# A minibinder against a winged helix-turn-helix regulator

The starting design is a 66-residue minibinder that lays its third strand alongside a strand of its target, a winged helix-turn-helix transcriptional regulator from Candidatus Verstraetearchaeota.

Target sequence: MSRLLKKYIKSIIEVYLLDGRIIRGRLVQIDEETMDIFLENCIDSEGRSSPATVIMGGSVLYINILSPPSKETLEDRILRILANNSNITIAEIAKILNIKPSSVRSAISRLKKKGLLFGNEANIEKNK

Starting binder: DWVDPELELVRMTRLSPNIYQTEYLFTYEGVPFRLIMPPIVGEPEEATLRIRRDGRRYTVEFSVRN

The predicted pose of the binder on its target:
Amino acid sequence: MSRLLKKYIKSIIEVYLLDGRIIRGRLVQIDEETMDIFLENCIDSEGRSSPATVIMGGSVLYINILSPPSKETLEDRILRILANNSNITIAEIAKILNIKPSSVRSAISRLKKKGLLFGNEANIEKNK
Amino acid sequence: DWVDPELELVRMTRLSPNIYQTEYLFTYEGVPFRLIMPPIVGEPEEATLRIRRDGRRYTVEFSVRN
């Protein structure tokens, strides 16, 4: 079972927990023997987000695969920058990524709708 | 190589009268992680995690004691 899941590294998955919560994120790594699951850019069914989550295999009821494996998206790149740079501005992000600030703003808007930004990150548009 | 990060308990869920599942926070290499532990019999009293990274791959070892 776990060997089949390795081909979905970089897929978006939903993990259904025994406590009734659902965690959605990008699959980074799965341990084939323990079924421990490493996710990035997560949001749970309570609206809480996290840049990284480790789910030990005994906690899982079942898993849905929501997407095929994909390359790192613009949203993924922005989340990594935000996770590693407090108080960074949209202009600085755009410079790092070599894209237009409007593209960063659009991606930030999508991340907000998905609940993937922490508190002060939700206010990044004010920090120009 | 191995790091034993400090775990902060942030949720304890009783799944049934004597079965508990816990959630912790820890930071590793500057990244905040959520850690969802497997359910155990009895109320958990202590938890530890050891973690290391080799390239992009993480290796973990954990224990939970009631």
């Amino acid at each position: 079972m776990s060997r089949l899941l390795k081909k979905y590294i970089k897929s978006i998955i939903e993990v259904y927990l025994l406590d009734g919560r659902i965690i959605r994120g990008r699959l980074v790594q799965i341990d084939e023997e323990t079924m421990d699951i490493f996710l990035e850019n997560c949001i749970d069914s309570e609206g809480r987000s996290s840049p990284a989550t480790v789910i030990m295999g005994g906690s899982v009821l079942y898993i849905n695969i929501l997407s095929p494996p994909s390359k790192e998206t613009l949203e993924d790149r922005i989340l990594r920058i935000l996770a590693n740079n407090s108080n960074i501005t949209i202009a600085e992000i755009a410079k790092i990524l070599n894209i237009k600030p409007s593209s960063v703003r659009s991606a930030i808007s999508r991340l907000k709708k998905k609940g993937l930004l922490f508190g002060n990150e939700a206010n990044i548009e004010k920090n120009k | 190589d191995w790091v034993d990060p400090e775990l902060e308990l942030v949720r304890m869920t009783r799944l049934s009268p004597n079965i508990y599942q816990t959630e912790y926070l820890f930071t590793y290499e500057g990244v905040p992680f959520r850690l969802i532990m497997p359910p155990i019999v009895g109320e958990p009293e202590e938890a530890t995690l050891r973690i290391r990274r080799d390239g992009r791959r993480y290796t973990v070892e954990f224990s939970v004691r009631n």

Binder R34 and I36 make backbone hydrogen bonds to target A52, V54 and M56, while binder F33 and L35 add nonpolar packing along the same stretch. On one flank, binder L15 and P39 meet target L18, binder Q21 hydrogen-bonds to target D19, and binder R11 and E23 form salt bridges. On the other, binder Y58 and V60 rest against target F38.

All structures and changes in binding described here are computational predictions, unconfirmed by measurement. Each variant is built on the best design so far, the incumbent, and compared with it.

## The flanks and the amino terminus

The first variant combines L15F, Q21R, P38A and Y58H, and is predicted to perform worse than the incumbent. All four original residues touch the target: L15 and Q21 at its L18–D19 loop, P38 at its M56 and G58, and Y58 at its Q29 and F38. The variant cannot be placed reliably, so its new contacts are unknown and no single substitution can be blamed. The starting design stays.

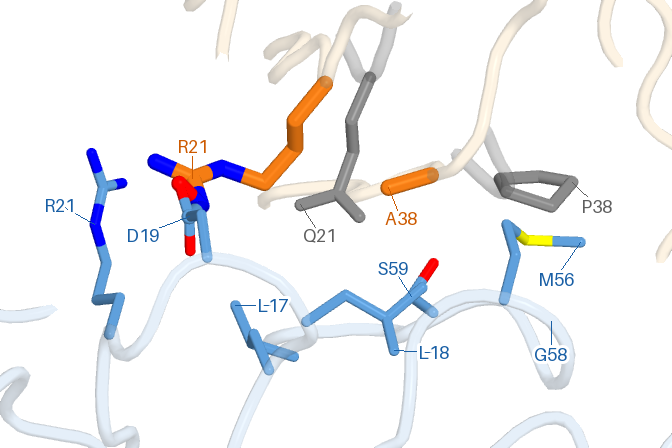
Binder Q21R and P38A are shown near target L18, D19, M56 and G58, with old side chains gray, new ones orange and target residues blue. These views use one predicted model apiece and draw its polar contacts as dashes; the description keeps to bonds found in a majority of the models.

D1G, set against the incumbent, gives stronger predicted binding and is carried forward. Neither aspartate nor glycine at the binder's first position holds a steady contact with the target. The substitution removes a negative charge and adds flexibility, but the contacts do not explain the gain.

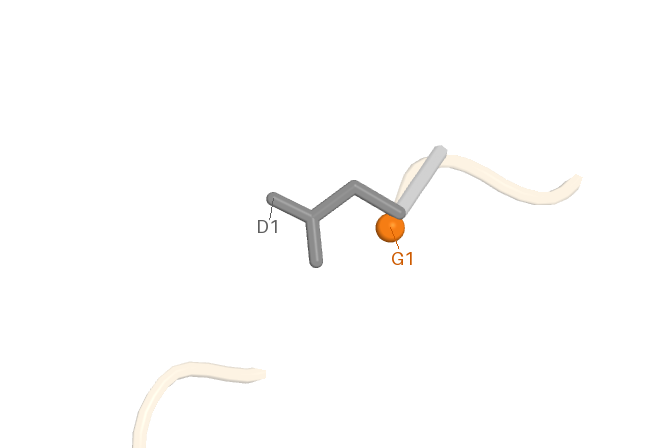
D1G is shown with the old binder laid onto the new pose and no target residue close enough to draw.

## The paired strand and its neighbours

The variant with L25F, F33D, L35F and I36H underperforms the incumbent by a wide margin in predicted binding and is dropped. Binder L25 has no steady target contact, but the other three form a nonpolar run: F33 on target A52 and V54, L35 on target V54 and M56, and I36 on target L17 and I55. No dependable pose emerges. Burying a charged aspartate or a polar histidine here is probably costly, although the four effects cannot be separated.

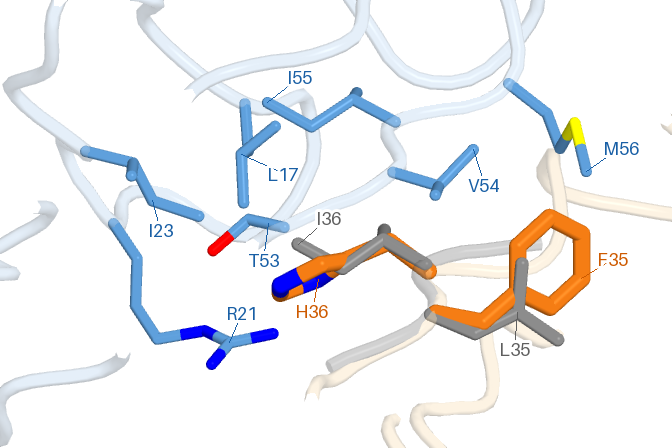
I36H and L35F are shown near target L17, I23, V54, I55 and M56, with the variant laid onto the earlier design's pose.

With F33W in place, modelled binding is stronger than for the incumbent. Phenylalanine touches target A52 and V54; tryptophan keeps both and also reaches target F38 and T53. Elsewhere, binder F26, I36 and V60 gain contacts with target V54, I23 and M56, respectively. The larger indole ring appears to cover this mostly nonpolar patch more fully, and W33 joins the incumbent.

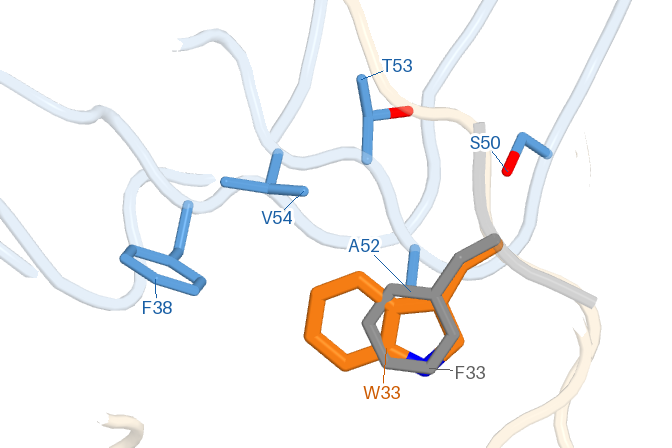
F33W is shown beside target F38, S50, A52, T53 and V54.

Predicted affinity is compromised for the combination of R11W, W33Y, P38S and V60M, which is not kept. Binder W11 lies against target R21 and E46 but cannot make arginine's salt bridge to the latter, and binder Y33 retains only target A52. Binder S38 trades packing against target M56 for a hydrogen bond to the backbone of target G58, while binder M60 keeps target F38 and swaps M56 for V54. The lost salt bridge and reduced aromatic coverage are plausible causes, but neither is isolated.

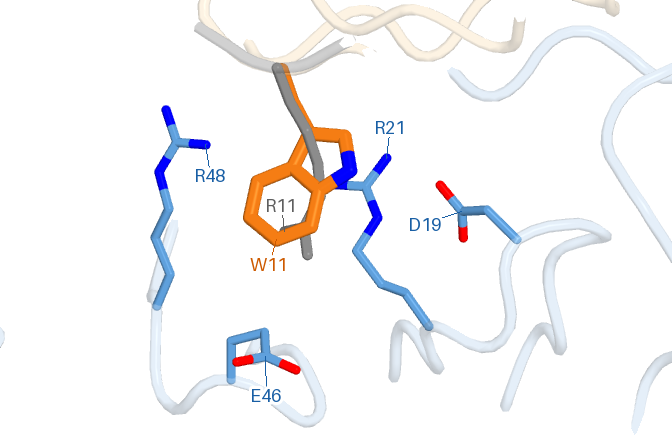
R11W is shown among target D19, R21, E46 and R48.

The W33L variant is predicted to perform far worse than the incumbent. Tryptophan spans target F38, A52, T53 and V54, whereas the leucine variant has no trustworthy placement. Leucine is hydrophobic too, so the site seems to need a broad, flat surface as well. W33 stays.

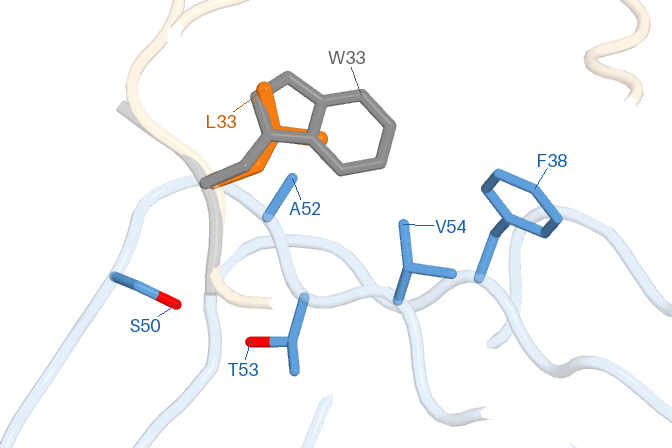
W33L is shown with target F38, S50, A52, T53 and V54.

M37A comes out stronger than the incumbent in computed binding and is adopted. This binder loop residue, just past the paired strand, hydrogen-bonds to target S59 through its backbone, as both methionine and alanine can. Binder P39 gains a contact with target G58, while binder F26 loses target V54. A shorter side chain may let the loop settle more easily.

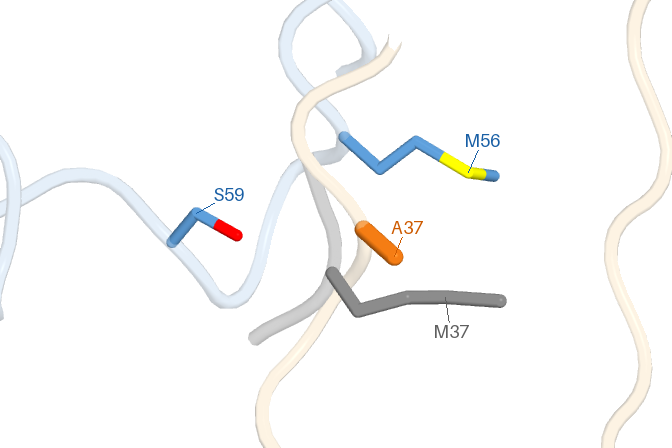
M37A is shown next to target M56 and S59.

## The first strands and the binder's periphery

In predicted binding, the variant carrying L15H, E23Y, G30W and F62Y falls far below the incumbent and is discarded. In the incumbent, L15 touches target L18 and D19, E23 forms a salt bridge with target R21, F62 meets target M56, and G30 has no steady partner. Tyrosine cannot replace glutamate's charge, and tryptophan may strain a loop built around glycine. Without a reliable pose, these remain possibilities.

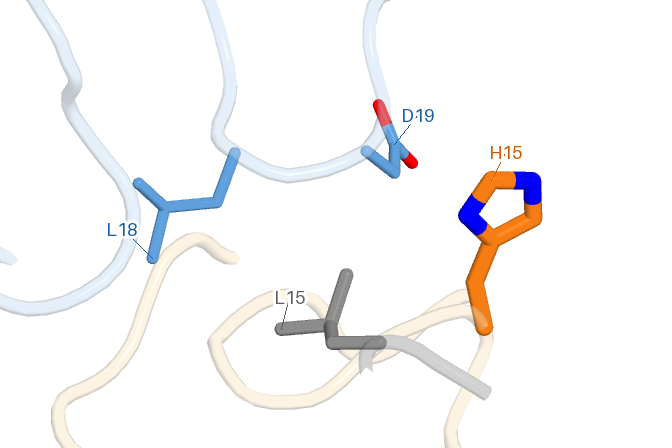
L15H is shown by target L18 and D19, with the variant laid onto the earlier design's pose.

With M12L in place, expected binding is about the same as for the incumbent. Position 12 lies on the binder's first strand between two interface residues, yet neither side chain steadily touches the target. This fits the way side chains alternate between the faces of a strand. M12 is retained.

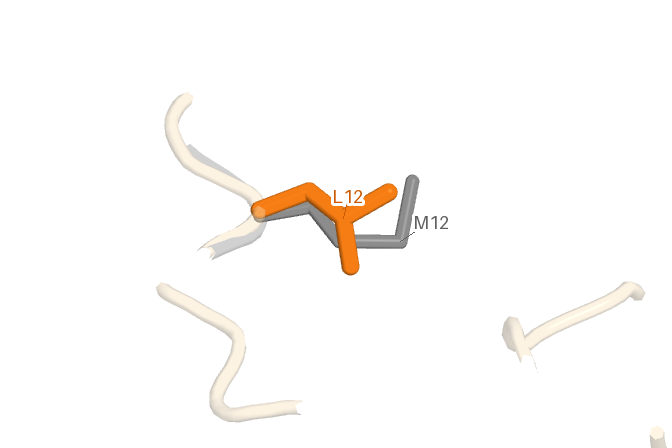
M12L is shown with no target residue near enough to draw.

Predicted affinity is essentially unaltered for G1D, so G1 stays. Once again, neither residue engages the target. Reversing the earlier D1G substitution has no clear cost in this background, which cautions against reading that gain as a requirement for glycine.

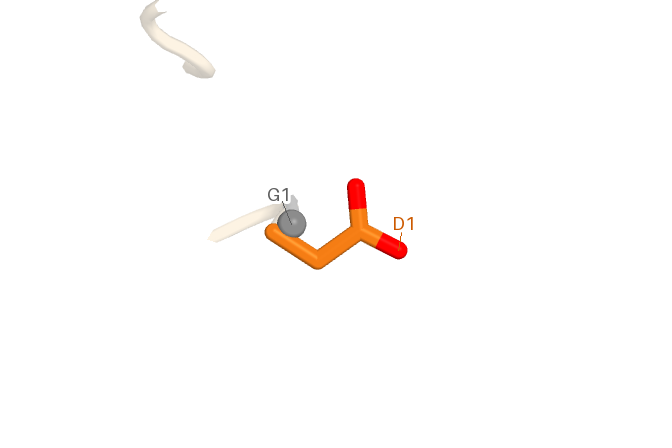
G1D is shown with no target residue in drawing range.

## The loops and the nonpolar face

The P39E variant is predicted to perform far worse than the incumbent and is set aside. Proline in this binder loop rests against target G58, while glutamate only grazes target L18 and G58. Binder P38 picks up a contact with target G58, evidently too little to compensate. Losing proline's rigidity and introducing a charge without a partner may both contribute.

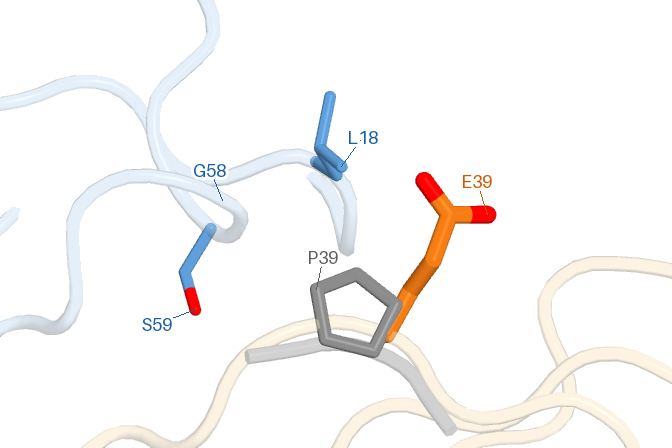
P39E is shown near target L18, G58 and S59.

W33F, compared with the incumbent, gives weaker modelled binding. Phenylalanine keeps target A52 and V54 but gives up target F38 and T53, exactly the contacts tryptophan added. The forward and reverse substitutions agree, which strengthens the case for the larger ring, and W33 remains.

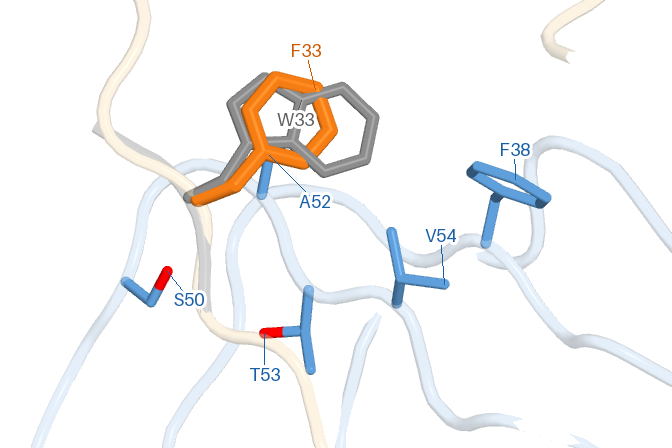
W33F is shown against target F38, S50, A52, T53 and V54.

The variant combining M12L, A37M, L49F and V60A greatly underperforms the incumbent in predicted binding and is not carried forward. Binder L12 still lacks a steady contact, M37 keeps the backbone bond to target S59, and F49 makes a new contact with target M56. Binder V60 sits against target F38, whereas A60 only brushes target D36, F38 and M56. Thinner packing there may matter, but the variant also undoes the favorable M37A and adds bulk at position 49, so the cause is unresolved.

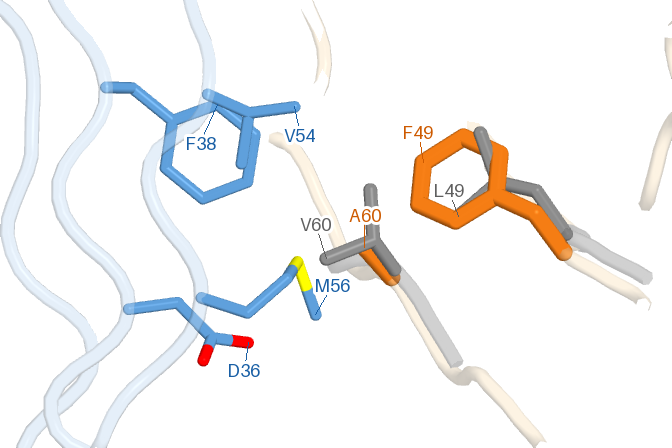
V60A and L49F are shown with target D36, F38, V54 and M56.

With N18D in place, computed binding roughly matches that of the incumbent. This binder loop position has no lasting target contact as either an amide or an acid, so the added charge probably has little to act on. N18 is kept.

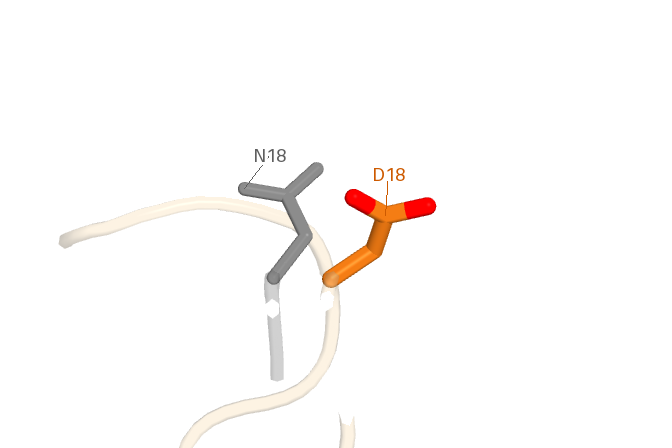
N18D is shown with no target residue close enough to include.

Predicted affinity for P39Y is severely compromised, and P39 stays. Tyrosine loses proline's contact with target G58 and finds no steady replacement. Binder Q21 also switches its hydrogen bond from target D19 to target S59. Since both an acidic and an aromatic replacement fare badly, the likelier common cause is the loss of proline's compact, constrained shape.

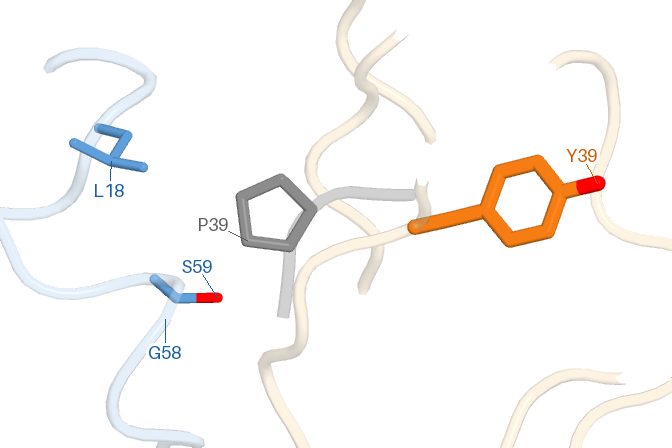
P39Y is shown beside target L18, G58 and S59.

## The first strand and the surrounding scaffold

The L15H variant, now with no accompanying substitutions, is predicted to perform worse than the incumbent. Histidine touches target L18 and D19 just as leucine does. However, binder Q21 loses both its hydrogen bond and its packing with target D19, and binder P39 loses target G58. The polar ring seems to unsettle neighbouring contacts while keeping its own, and L15 is retained.

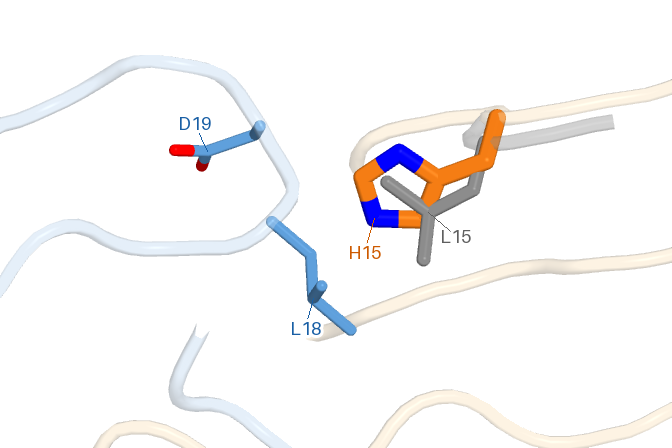
L15H is shown at target L18 and D19, with the old binder laid onto the new pose.

Together, P5V, M12L, T22S and T48R give stronger predicted binding than the incumbent, and all are adopted. Binder position 5 lies in a loop, and the others lie on the first, second and fourth strands. None holds a steady target contact before or after, so the contacts leave the gain unexplained. An effect on the binder's own fold is possible. M12L made little difference alone, and no single substitution can take the credit.

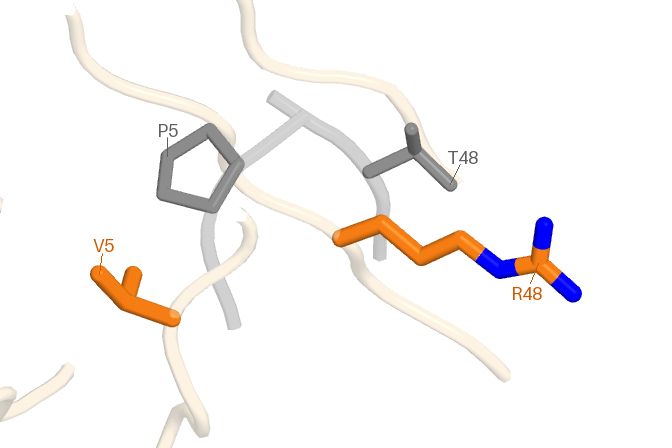
P5V and T48R are shown with no target residue near enough to appear.

## The interface as a whole

This last variant is the best overall and is predicted to bind far better than the starting design. It carries D1G, P5V, M12L, T22S, F33W, M37A and T48R, and its interface is modelled with confidence.

Final binder: GWVDVELELVRLTRLSPNIYQSEYLFTYEGVPWRLIAPPIVGEPEEARLRIRRDGRRYTVEFSVRN

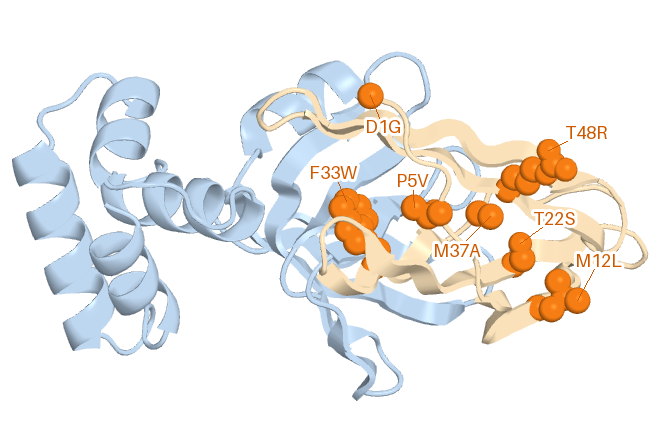
The whole final complex is shown with the target pale blue, the binder pale orange and the side chains that differ from the start as orange spheres.

The predictions favor a binder that pairs its third strand with the target through the backbones of R34 and I36, and lines that strand with nonpolar side chains. The clearest preference is for tryptophan at binder position 33, spanning target F38, A52, T53 and V54. Binder L35, I36, Y58, V60 and F62 complete the packing, though they are varied only in groups. In the loop after the paired strand, alanine is favored over methionine at position 37, and proline is strongly favored at 39.

On the flank, the favored design keeps leucine at binder position 15 and the hydrogen bond from binder Q21 to target D19. It also keeps salt bridges from binder R11, E23 and R34 to target E46, R21 and D44, respectively, although their separate value is untested. The predictions argue against shrinking W33, replacing P39 with glutamate or tyrosine, and putting histidine at position 15. More tentatively, they argue against charged or polar side chains at the paired strand's nonpolar positions and against trimming V60.